Researcher: The target is the ligand-binding domain of Xenopus laevis ephrin type-B receptor 3: EETLMDTKWTTSELAWVAYPDSGWEEVSGYDEASNPIRTYQVCNVRDSNQNNWLRTQFIPRQDVQRVYVELKFTVRDCNSLPNLRGSCKETFNFFYYESDSDSASADSPFWMENPYIKVDTIAPDESFSRRDSGRVNTKIRSFGPISRAGFYLAFQDLGACVSLISVRVFFKKCPRTTA

The starting nanobody, numbered sequentially, is: EVQLLESGGGEVQPGGSLRLSCAASGFTLSTYYMSWYRQAPGKQREWVSTILTDGKTFYAESVKGRFTISRDNAKNTLYLQMSSLRAEDTAVYYCAAEKAPDDGLLITSPKFMLYWGQGTLVTVKP

Predicted complex (target, then binder):
């Protein structure tokens, strides 16, 4: 494994792009060893018509064809939330977007599936094993083949209460065999 | 029924001190992450401090060295000792609780809190 990007590498602001700015918010935190971490969260469960997008910085491809992404996150159980008005969700969507340059901005590309390509709907693990607290989930997803100079990751919330604790992007090296 | 009741707010001169208390009922305080938040007029609710189940404490940069969070498990009560108070500390202070997660992570967001108190006003006179 070799890591292309990991949100745990910095204690400074991640400065990802959120749209609208009333959705995802960068929030500081501390990990289990009391090290500062940066997270993103959204919890507009009392409002209707939620469509909150979050996009990472540009991630160079470095000639890999298949990318793996480890997501650590929480999602609140809708039954645990008081005074709900809108349709509460318990999942969020994970996308990527390939580009030949670091050209994305707040209004380009459009915040939607196509040009963003959906990887999966991310949900908490219902069958969490022993000593289940249920708070933090880990999911790994992959996408490919990719061929552009790099890519962005994006996350879409449609009305859940989500904290994205960490994102790690990596690839798996194939050992080259020489005779 | 879960309740958090704050007390100890009031008016104080700059440089002065106050001790806030938060009496908890309906749950065991020591099994939760316990936090103080504050909200100044016209501002969003801001994280101040958290004490974890193992006793580790964390503080917002704006209050480090001046505020001390503590608890008394026998009394099921959370405290915030505030010293060297400034005009910028004027706010309604809220006690809040979040169920402690298995992984030991702390996220300083009010959206994670399960229970909130009603608040106690602290006014630092100019």
């Amino acid at each position: 494994e070799e890591t292309l990007m990991d949100t745990k590498w910095t204690t400074s602001e991640l400065a990802w792009v959120a749209y609208p700015d009333s959705g995802w918010e960068e929030v500081s935190g501390y990990d289990e060893a009391s090290n500062p971490i940066r997270t993103y969260q959204v919890c507009n469960v009392r409002d209707s018509n939620q469509n909150n997008w979050l996009r990472t910085q540009f991630i160079p491809r470095q000639d890999v064809q298949r990318v793996y992404v480890e997501l650590k996150f929480t999602v609140r159980d809708c039954n645990s939330l008081p005074n709900l008005r809108g349709s509460c969700k318990e999942t969020f969507n994970f996308f990527y977007y390939e580009s030949d340059s670091d050209s994305a901005s707040a209004d380009s590309p459009f915040w939607m599936e196509n040009p963003y390509i959906k990887v999966d709907t991310i949900a908490p693990d219902e069958s969490f094993s022993r000593r289940d607290s249920g708070r933090v989930n880990t999911k790994i997803r992959s996408f490919g083949p990719i061929s552009r100079a790099g890519f962005y990751l994006a996350f879409q919330d449609l009305g859940a209460c989500v904290s994205l604790i960490s994102v790690r992007v990596f690839f798996k090296k194939c050992p080259r065999t020489t005779a | 029924e879960v309740q958090l009741l704050e007390s100890g707010g009031g008016e104080v001169q700059p440089g002065g001190s106050l001790r806030l208390s938060c009496a908890a009922s309906g749950f065991t305080l020591s099994t939760y992450y316990m936090s103080w938040y504050r909200q100044a007029p016209g501002k969003q609710r801001e994280w101040v401090s958290t004490i974890l189940t193992d006793g580790k404490t964390f503080y917002a940069e704006s209050v480090k060295g001046r505020f001390t969070i503590s608890r008394d498990n026998a009394k099921n009560t959370l405290y915030l000792q505030m010293s060297s108070l400034r005009a910028e500390d004027t706010a309604v202070y809220y006690c809040a609780a979040e169920k402690a997660p298995d992984d030991g992570l702390l996220i300083t967001s009010p959206k994670f809190m399960l229970y909130w108190g009603q608040g106690t006003l602290v006014t630092v006179k100019p």

Modeller: All structures and binding effects here are computed predictions, not measurements.

Researcher: What do the binder mutations Lys56Arg and Leu114Asp do?

Modeller: Lys56 grazes target Glu32 and Ser34, and Leu114 grazes target Arg76. Predicted affinity is about unchanged. Arg56 hydrogen-bonds to both its neighbours, but Asp114 finds no steady partner, and contacts lost nearby may offset any gain.

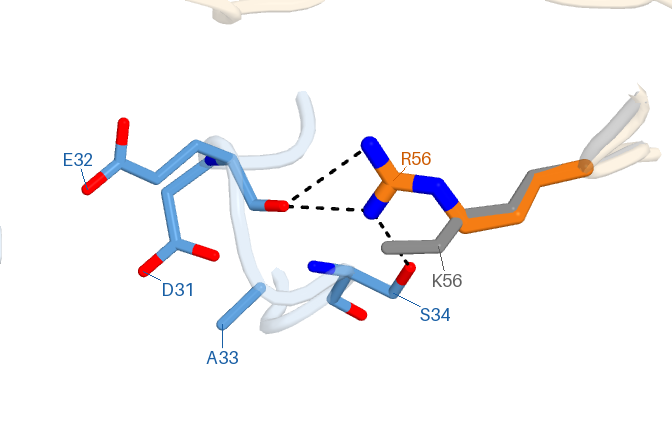
Lys56Arg near target Glu32 and Ser34, with the old side chain gray, the new orange and the target blue. The close-ups each come from a single predicted structure, whose polar contacts are dashed; the text follows the consensus of the predictions, so the two can differ.

Researcher: And Lys56Tyr with Ile107Ser?

Modeller: Lys56 skims target Glu32 and Ser34, while Ile107, in CDR3, rests on target Ile165. The mutant comes out far behind in the prediction. No reliable pose emerges, so lost hydrophobic packing is only a guess.

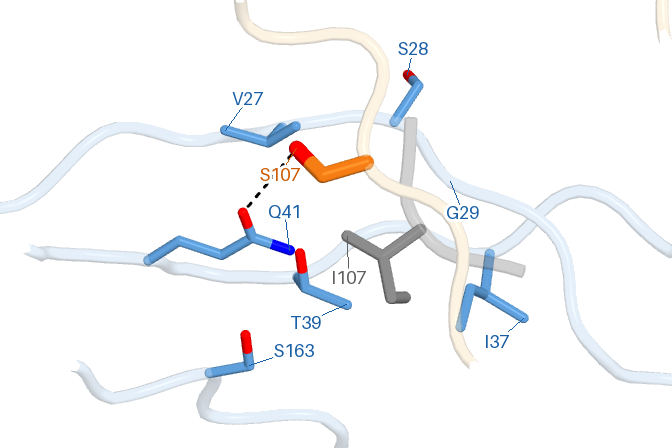
Ile107Ser near target Val27 and Thr39.

Researcher: What about Leu106Val alone?

Modeller: Leu106 lies against target Tyr30, their backbones hydrogen-bonded. Predicted affinity decreases. Valine keeps both contacts, but binder residues 107 to 109 each lose one, suggesting that its shorter, branched shape disturbs the loop.

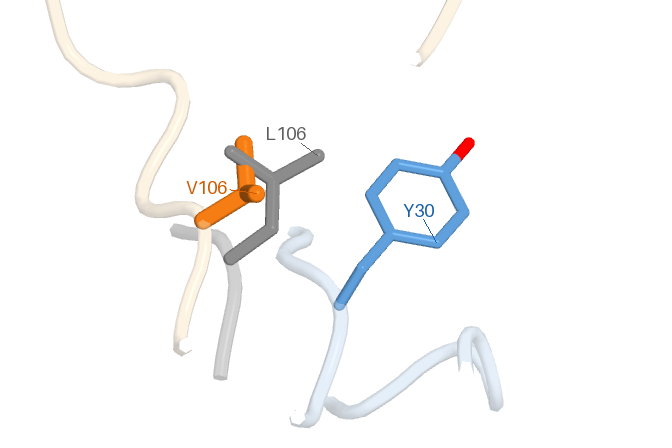
Leu106Val beside target Tyr30.

Researcher: Asp103Ser with Leu114Asp?

Modeller: Asp103 touches target Val136, and Leu114 brushes target Arg76. The modelled interaction gets slightly stronger, making this the template, the design that further mutants build on. Asp114 now forms a salt bridge with target Arg76, which may help, while Ser103 makes only light contacts.

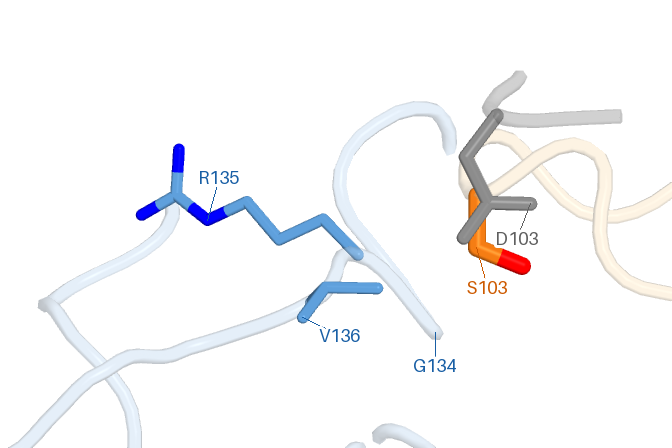
Asp103Ser near target Arg135 and Val136.

Researcher: Leu105Ile with Thr108Glu?

Modeller: Leu105 contacts target Asp31, Val136 and Ile165; Thr108 hydrogen-bonds twice to the backbone of target Ser28. Predicted binding stays level. Ile105 loses the valine contact and Glu108 trades one bond for packing, perhaps an even exchange.

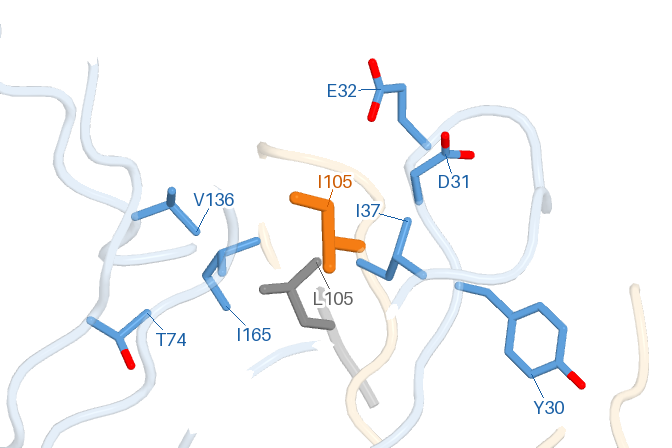
Leu105Ile among target Asp31, Val136 and Ile165.

Researcher: How do Ser103Tyr and Ile107Gln fare?

Modeller: Ser103 lightly touches target Glu32 and residues 134 to 136, and Ile107 sits on target Val27. The pair is predicted to destabilize the complex greatly. Both new residues make hydrogen bonds, but the backbone pairing with target Ser28 disappears, which may cost more.

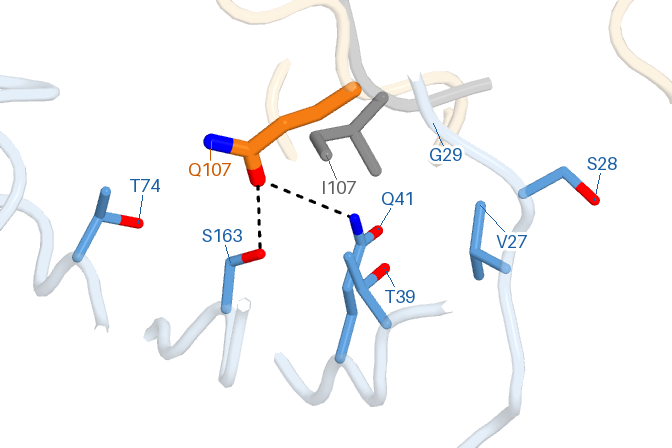
Ile107Gln near target Val27, Gln41 and Ser163.

Researcher: Lys56Arg together with Leu105Ile?

Modeller: Lys56 still grazes target Glu32 and Ser34; Leu105 meets target Asp31, Val136 and Ile165. Predicted affinity increases, and this becomes the template. Arg56 hydrogen-bonds to target Ser34 and the Glu32 backbone, plausibly through its longer reach. Each mutation appeared earlier in a neutral pair, so context seems to matter.

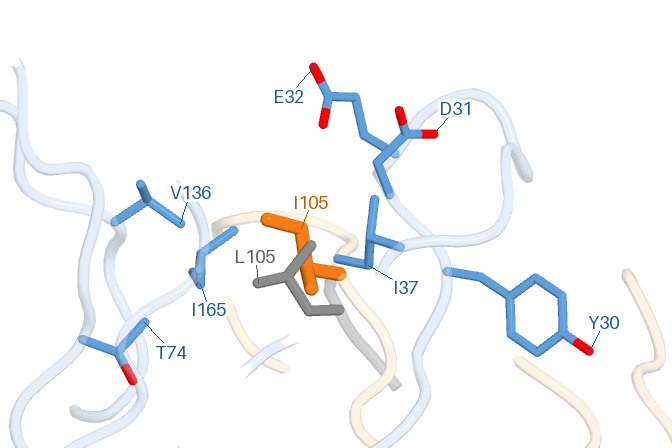
Leu105Ile near target Asp31 and Ile165.

Researcher: Arg56Lys with Phe58Tyr?

Modeller: Arg56 holds those two bonds, and Phe58 leans on target Tyr30 and Ser34. This is predicted to weaken binding. Both replacements hydrogen-bond to target Ser34, but the bond to Glu32 is gone, a possible cause.

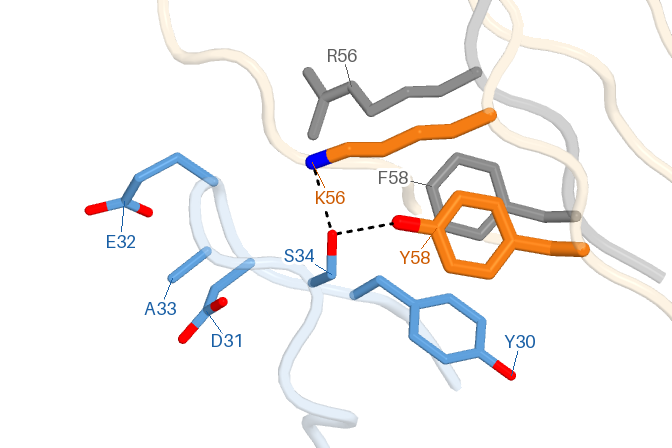
Phe58Tyr and Arg56Lys near target Tyr30, Glu32 and Ser34.

Researcher: Pro101Thr with Leu106Tyr?

Modeller: Pro101 touches target Gly134, and Leu106 target Tyr30. The modelled interaction gets much weaker. Thr101 adds contact with target Arg135, but Tyr106 keeps only its backbone bond, and binder Asp114 loses its salt bridge. Extra bulk or lost proline rigidity may shift the loop.

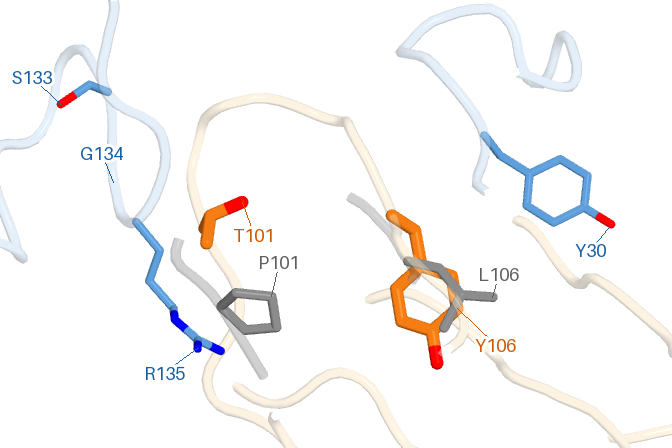
Pro101Thr and Leu106Tyr near target Gly134 and Tyr30.

Researcher: Thr57Ile with Asp102Lys?

Modeller: Thr57 has no steady target contact, while Asp102 sits near the like-charged target Asp132. The prediction shows little difference. Ile57 stays uninvolved, and Lys102 forms a salt bridge with that aspartate, perhaps offset by losses such as the bond from binder Ser109 to target Gln41.

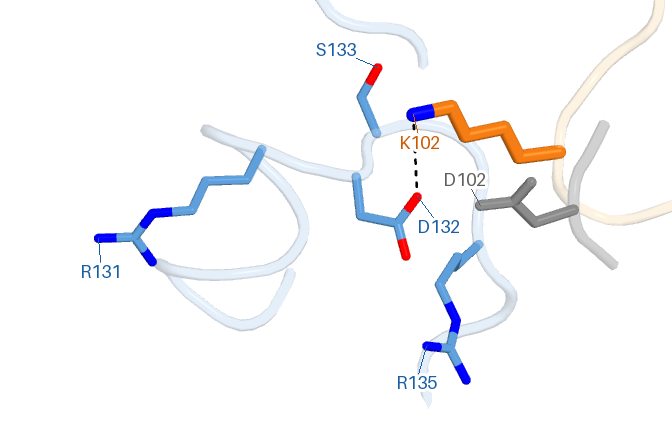
Asp102Lys near target Asp132 and Arg135.

Researcher: Phe58Ser with Thr108His?

Modeller: Phe58 covers target Tyr30 and Ser34, and Thr108 bonds to target Ser28. Predicted affinity decreases sharply. There is no dependable pose to explain it, though removing the aromatic ring could contribute.

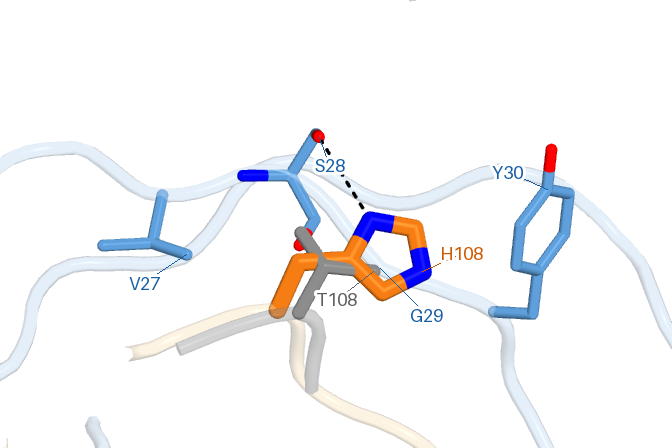
Thr108His near target Ser28 and Tyr30.

Researcher: Thr108Ile with Met113Glu?

Modeller: Thr108 has its two bonds to target Ser28; Met113 has no lasting partner. The modelled interaction is about as strong as before. Glu113 also lacks a partner, and Ile108 swaps the side-chain bond for packing along target residues 28 to 30, with no evident net benefit for the pair.

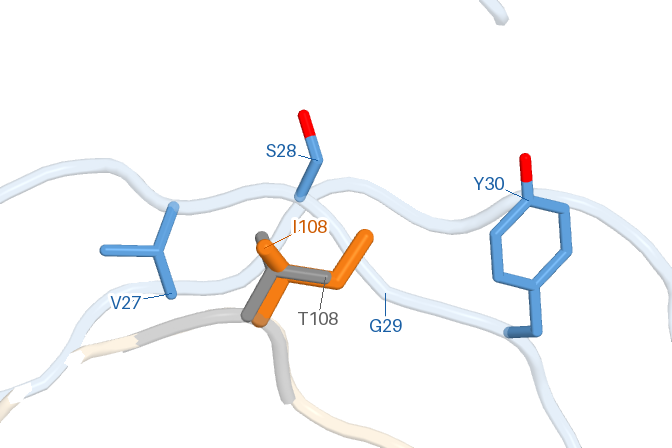
Thr108Ile beside target Ser28, Gly29 and Tyr30.

Researcher: And Thr108Ile with Phe112Leu?

Modeller: Thr108 again starts bonded to target Ser28, and Phe112 contacts target Gln41, Cys161 and Ser163. This mutant comes out ahead in the prediction and becomes the template. Ile108 lies against target Ser28 and Tyr30; Leu112 touches target Gln41 and Arg76, bonding to the latter through its backbone. The previous mutant hints that leucine's fit matters, but does not isolate it.

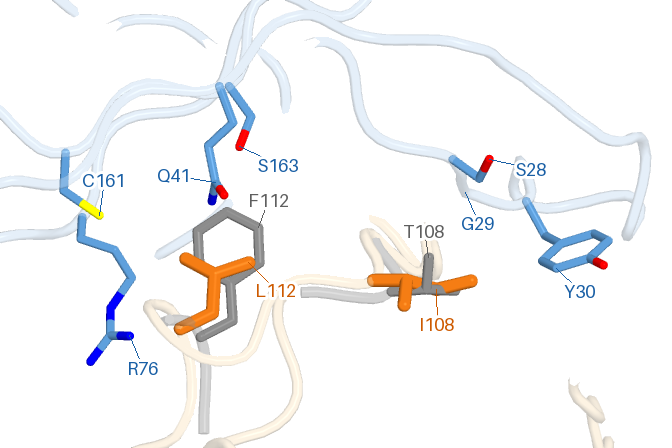
Phe112Leu and Thr108Ile near target Ser28, Gln41 and Arg76.

Researcher: Phe58Leu with Ile108Val?

Modeller: Phe58 spans target Tyr30 and Ser34, and Ile108 target Ser28 and Tyr30. These mutations are predicted to destabilize the complex. Val108 keeps its partners, but Leu58 loses target Ser34; the smaller side chains probably cover this surface less well.

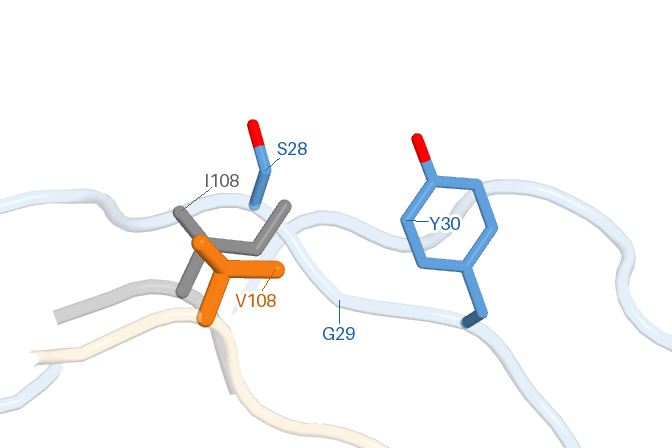
Ile108Val beside target Ser28 and Tyr30.

Researcher: Leu106Phe with Ile108Thr?

Modeller: Both current residues touch target Tyr30, and Ile108 also target Ser28. The modelled interaction gets weaker. Phe106 retains its contacts, while Thr108 trades packing for a hydrogen bond. Either the larger ring or the lost packing could be responsible.

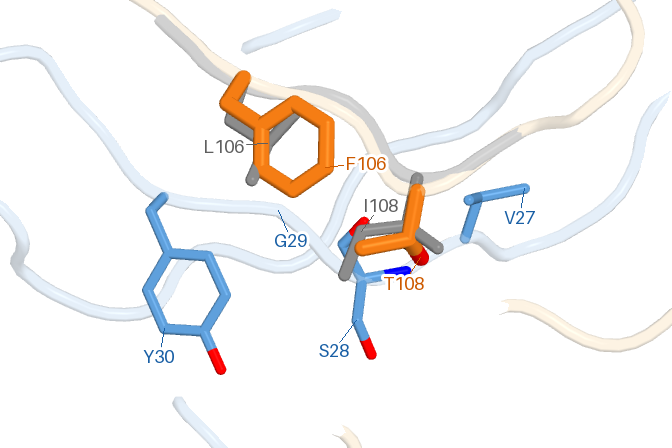
Ile108Thr and Leu106Phe near target Ser28 and Tyr30.

Researcher: What does Asp102Ala do alone?

Modeller: Asp102 only skims target loop residues 131 to 135. The mutation is predicted to strengthen binding slightly and joins the template. Ala102 nestles against target Asp132 and Arg135 and pairs backbones with target Ser133. Removing charge repulsion probably lets the loops approach.

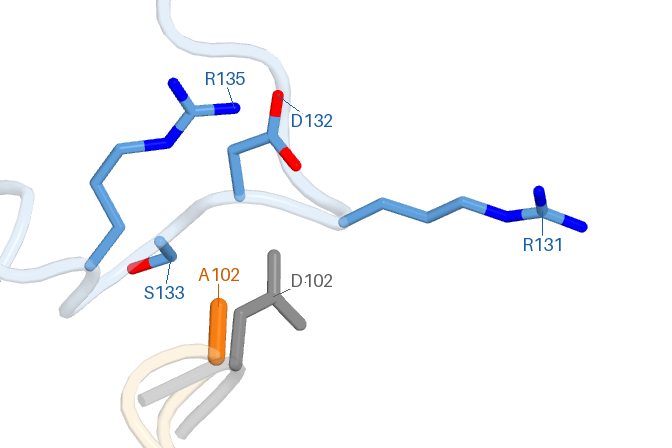
Asp102Ala near target Asp132, Ser133 and Arg135.

Researcher: Leu106Tyr with Ser109His?

Modeller: Leu106 rests on target Tyr30, and Ser109 hydrogen-bonds to target Gln41. Predicted affinity decreases greatly. Tyr106 keeps its contacts and His109 turns to target Glu25 and Val27, but binder residues 58, 105 and 108 lose some packing, suggesting crowding.

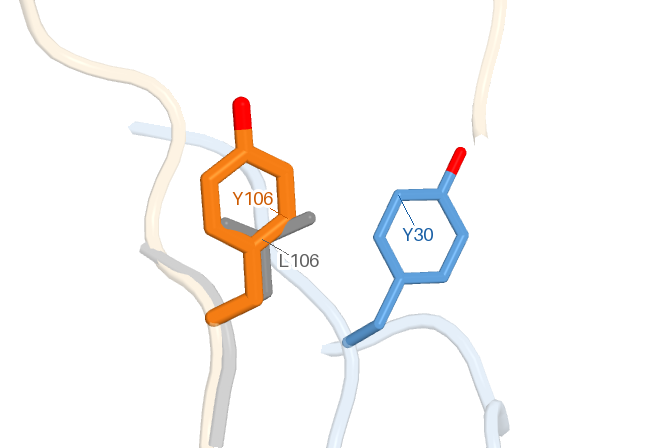
Leu106Tyr beside target Tyr30.

Researcher: Ile107Ser with Ile108Asn?

Modeller: Ile107 now contacts target Thr39, and Ile108 target Ser28 and Gly29. The mutant comes out behind in the prediction. Ser107 makes only glancing contacts, and Asn108 holds target Ser28 but loses Gly29. These polar replacements probably pack less well.

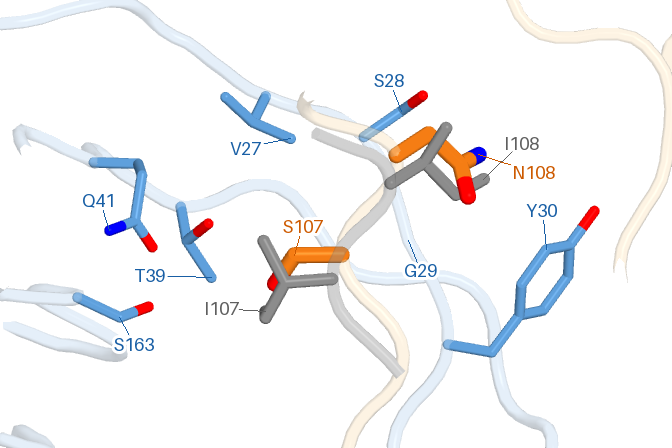
Ile107Ser and Ile108Asn near target Ser28, Gly29 and Thr39.

Researcher: Which design is best overall?

Modeller: The template carrying Lys56Arg, Asp102Ala, Asp103Ser, Leu105Ile, Thr108Ile, Phe112Leu and Leu114Asp. It has a confidently modelled interface and comes out far ahead of the start in the prediction: EVQLLESGGGEVQPGGSLRLSCAASGFTLSTYYMSWYRQAPGKQREWVSTILTDGRTFYAESVKGRFTISRDNAKNTLYLQMSSLRAEDTAVYYCAAEKAPASGILIISPKLMDYWGQGTLVTVKP

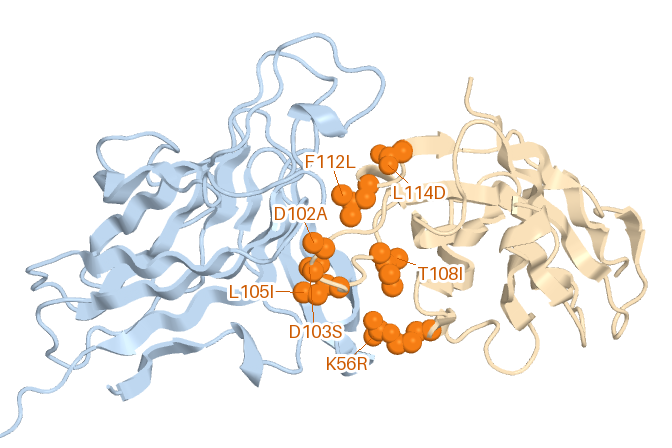
The final complex, with the target pale blue, the binder pale orange and the mutated side chains as orange spheres.

Researcher: So what does this target want from a binder?

Modeller: The predictions favor a CDR3 that pairs its backbone with the target's strand, joining binder positions 106 and 108 to target Tyr30 and Ser28. Aliphatic side chains suit 105 to 108, especially leucine at 106 and isoleucine at 107, while 108 is more tolerant. In CDR2, they favor Phe58 against that same tyrosine and Arg56 bonding to target Glu32 and Ser34.

Around this core, they favor a small, neutral residue at 102 facing target Asp132, Ser109 and Leu112 at target Gln41, and Asp114 opposite target Arg76. They disfavor mutants with aromatics or valine at 106, polar residues at 107, or replacements for Phe58, even when new hydrogen bonds appear. Most mutations come in pairs, so most preferences at single positions remain inferences.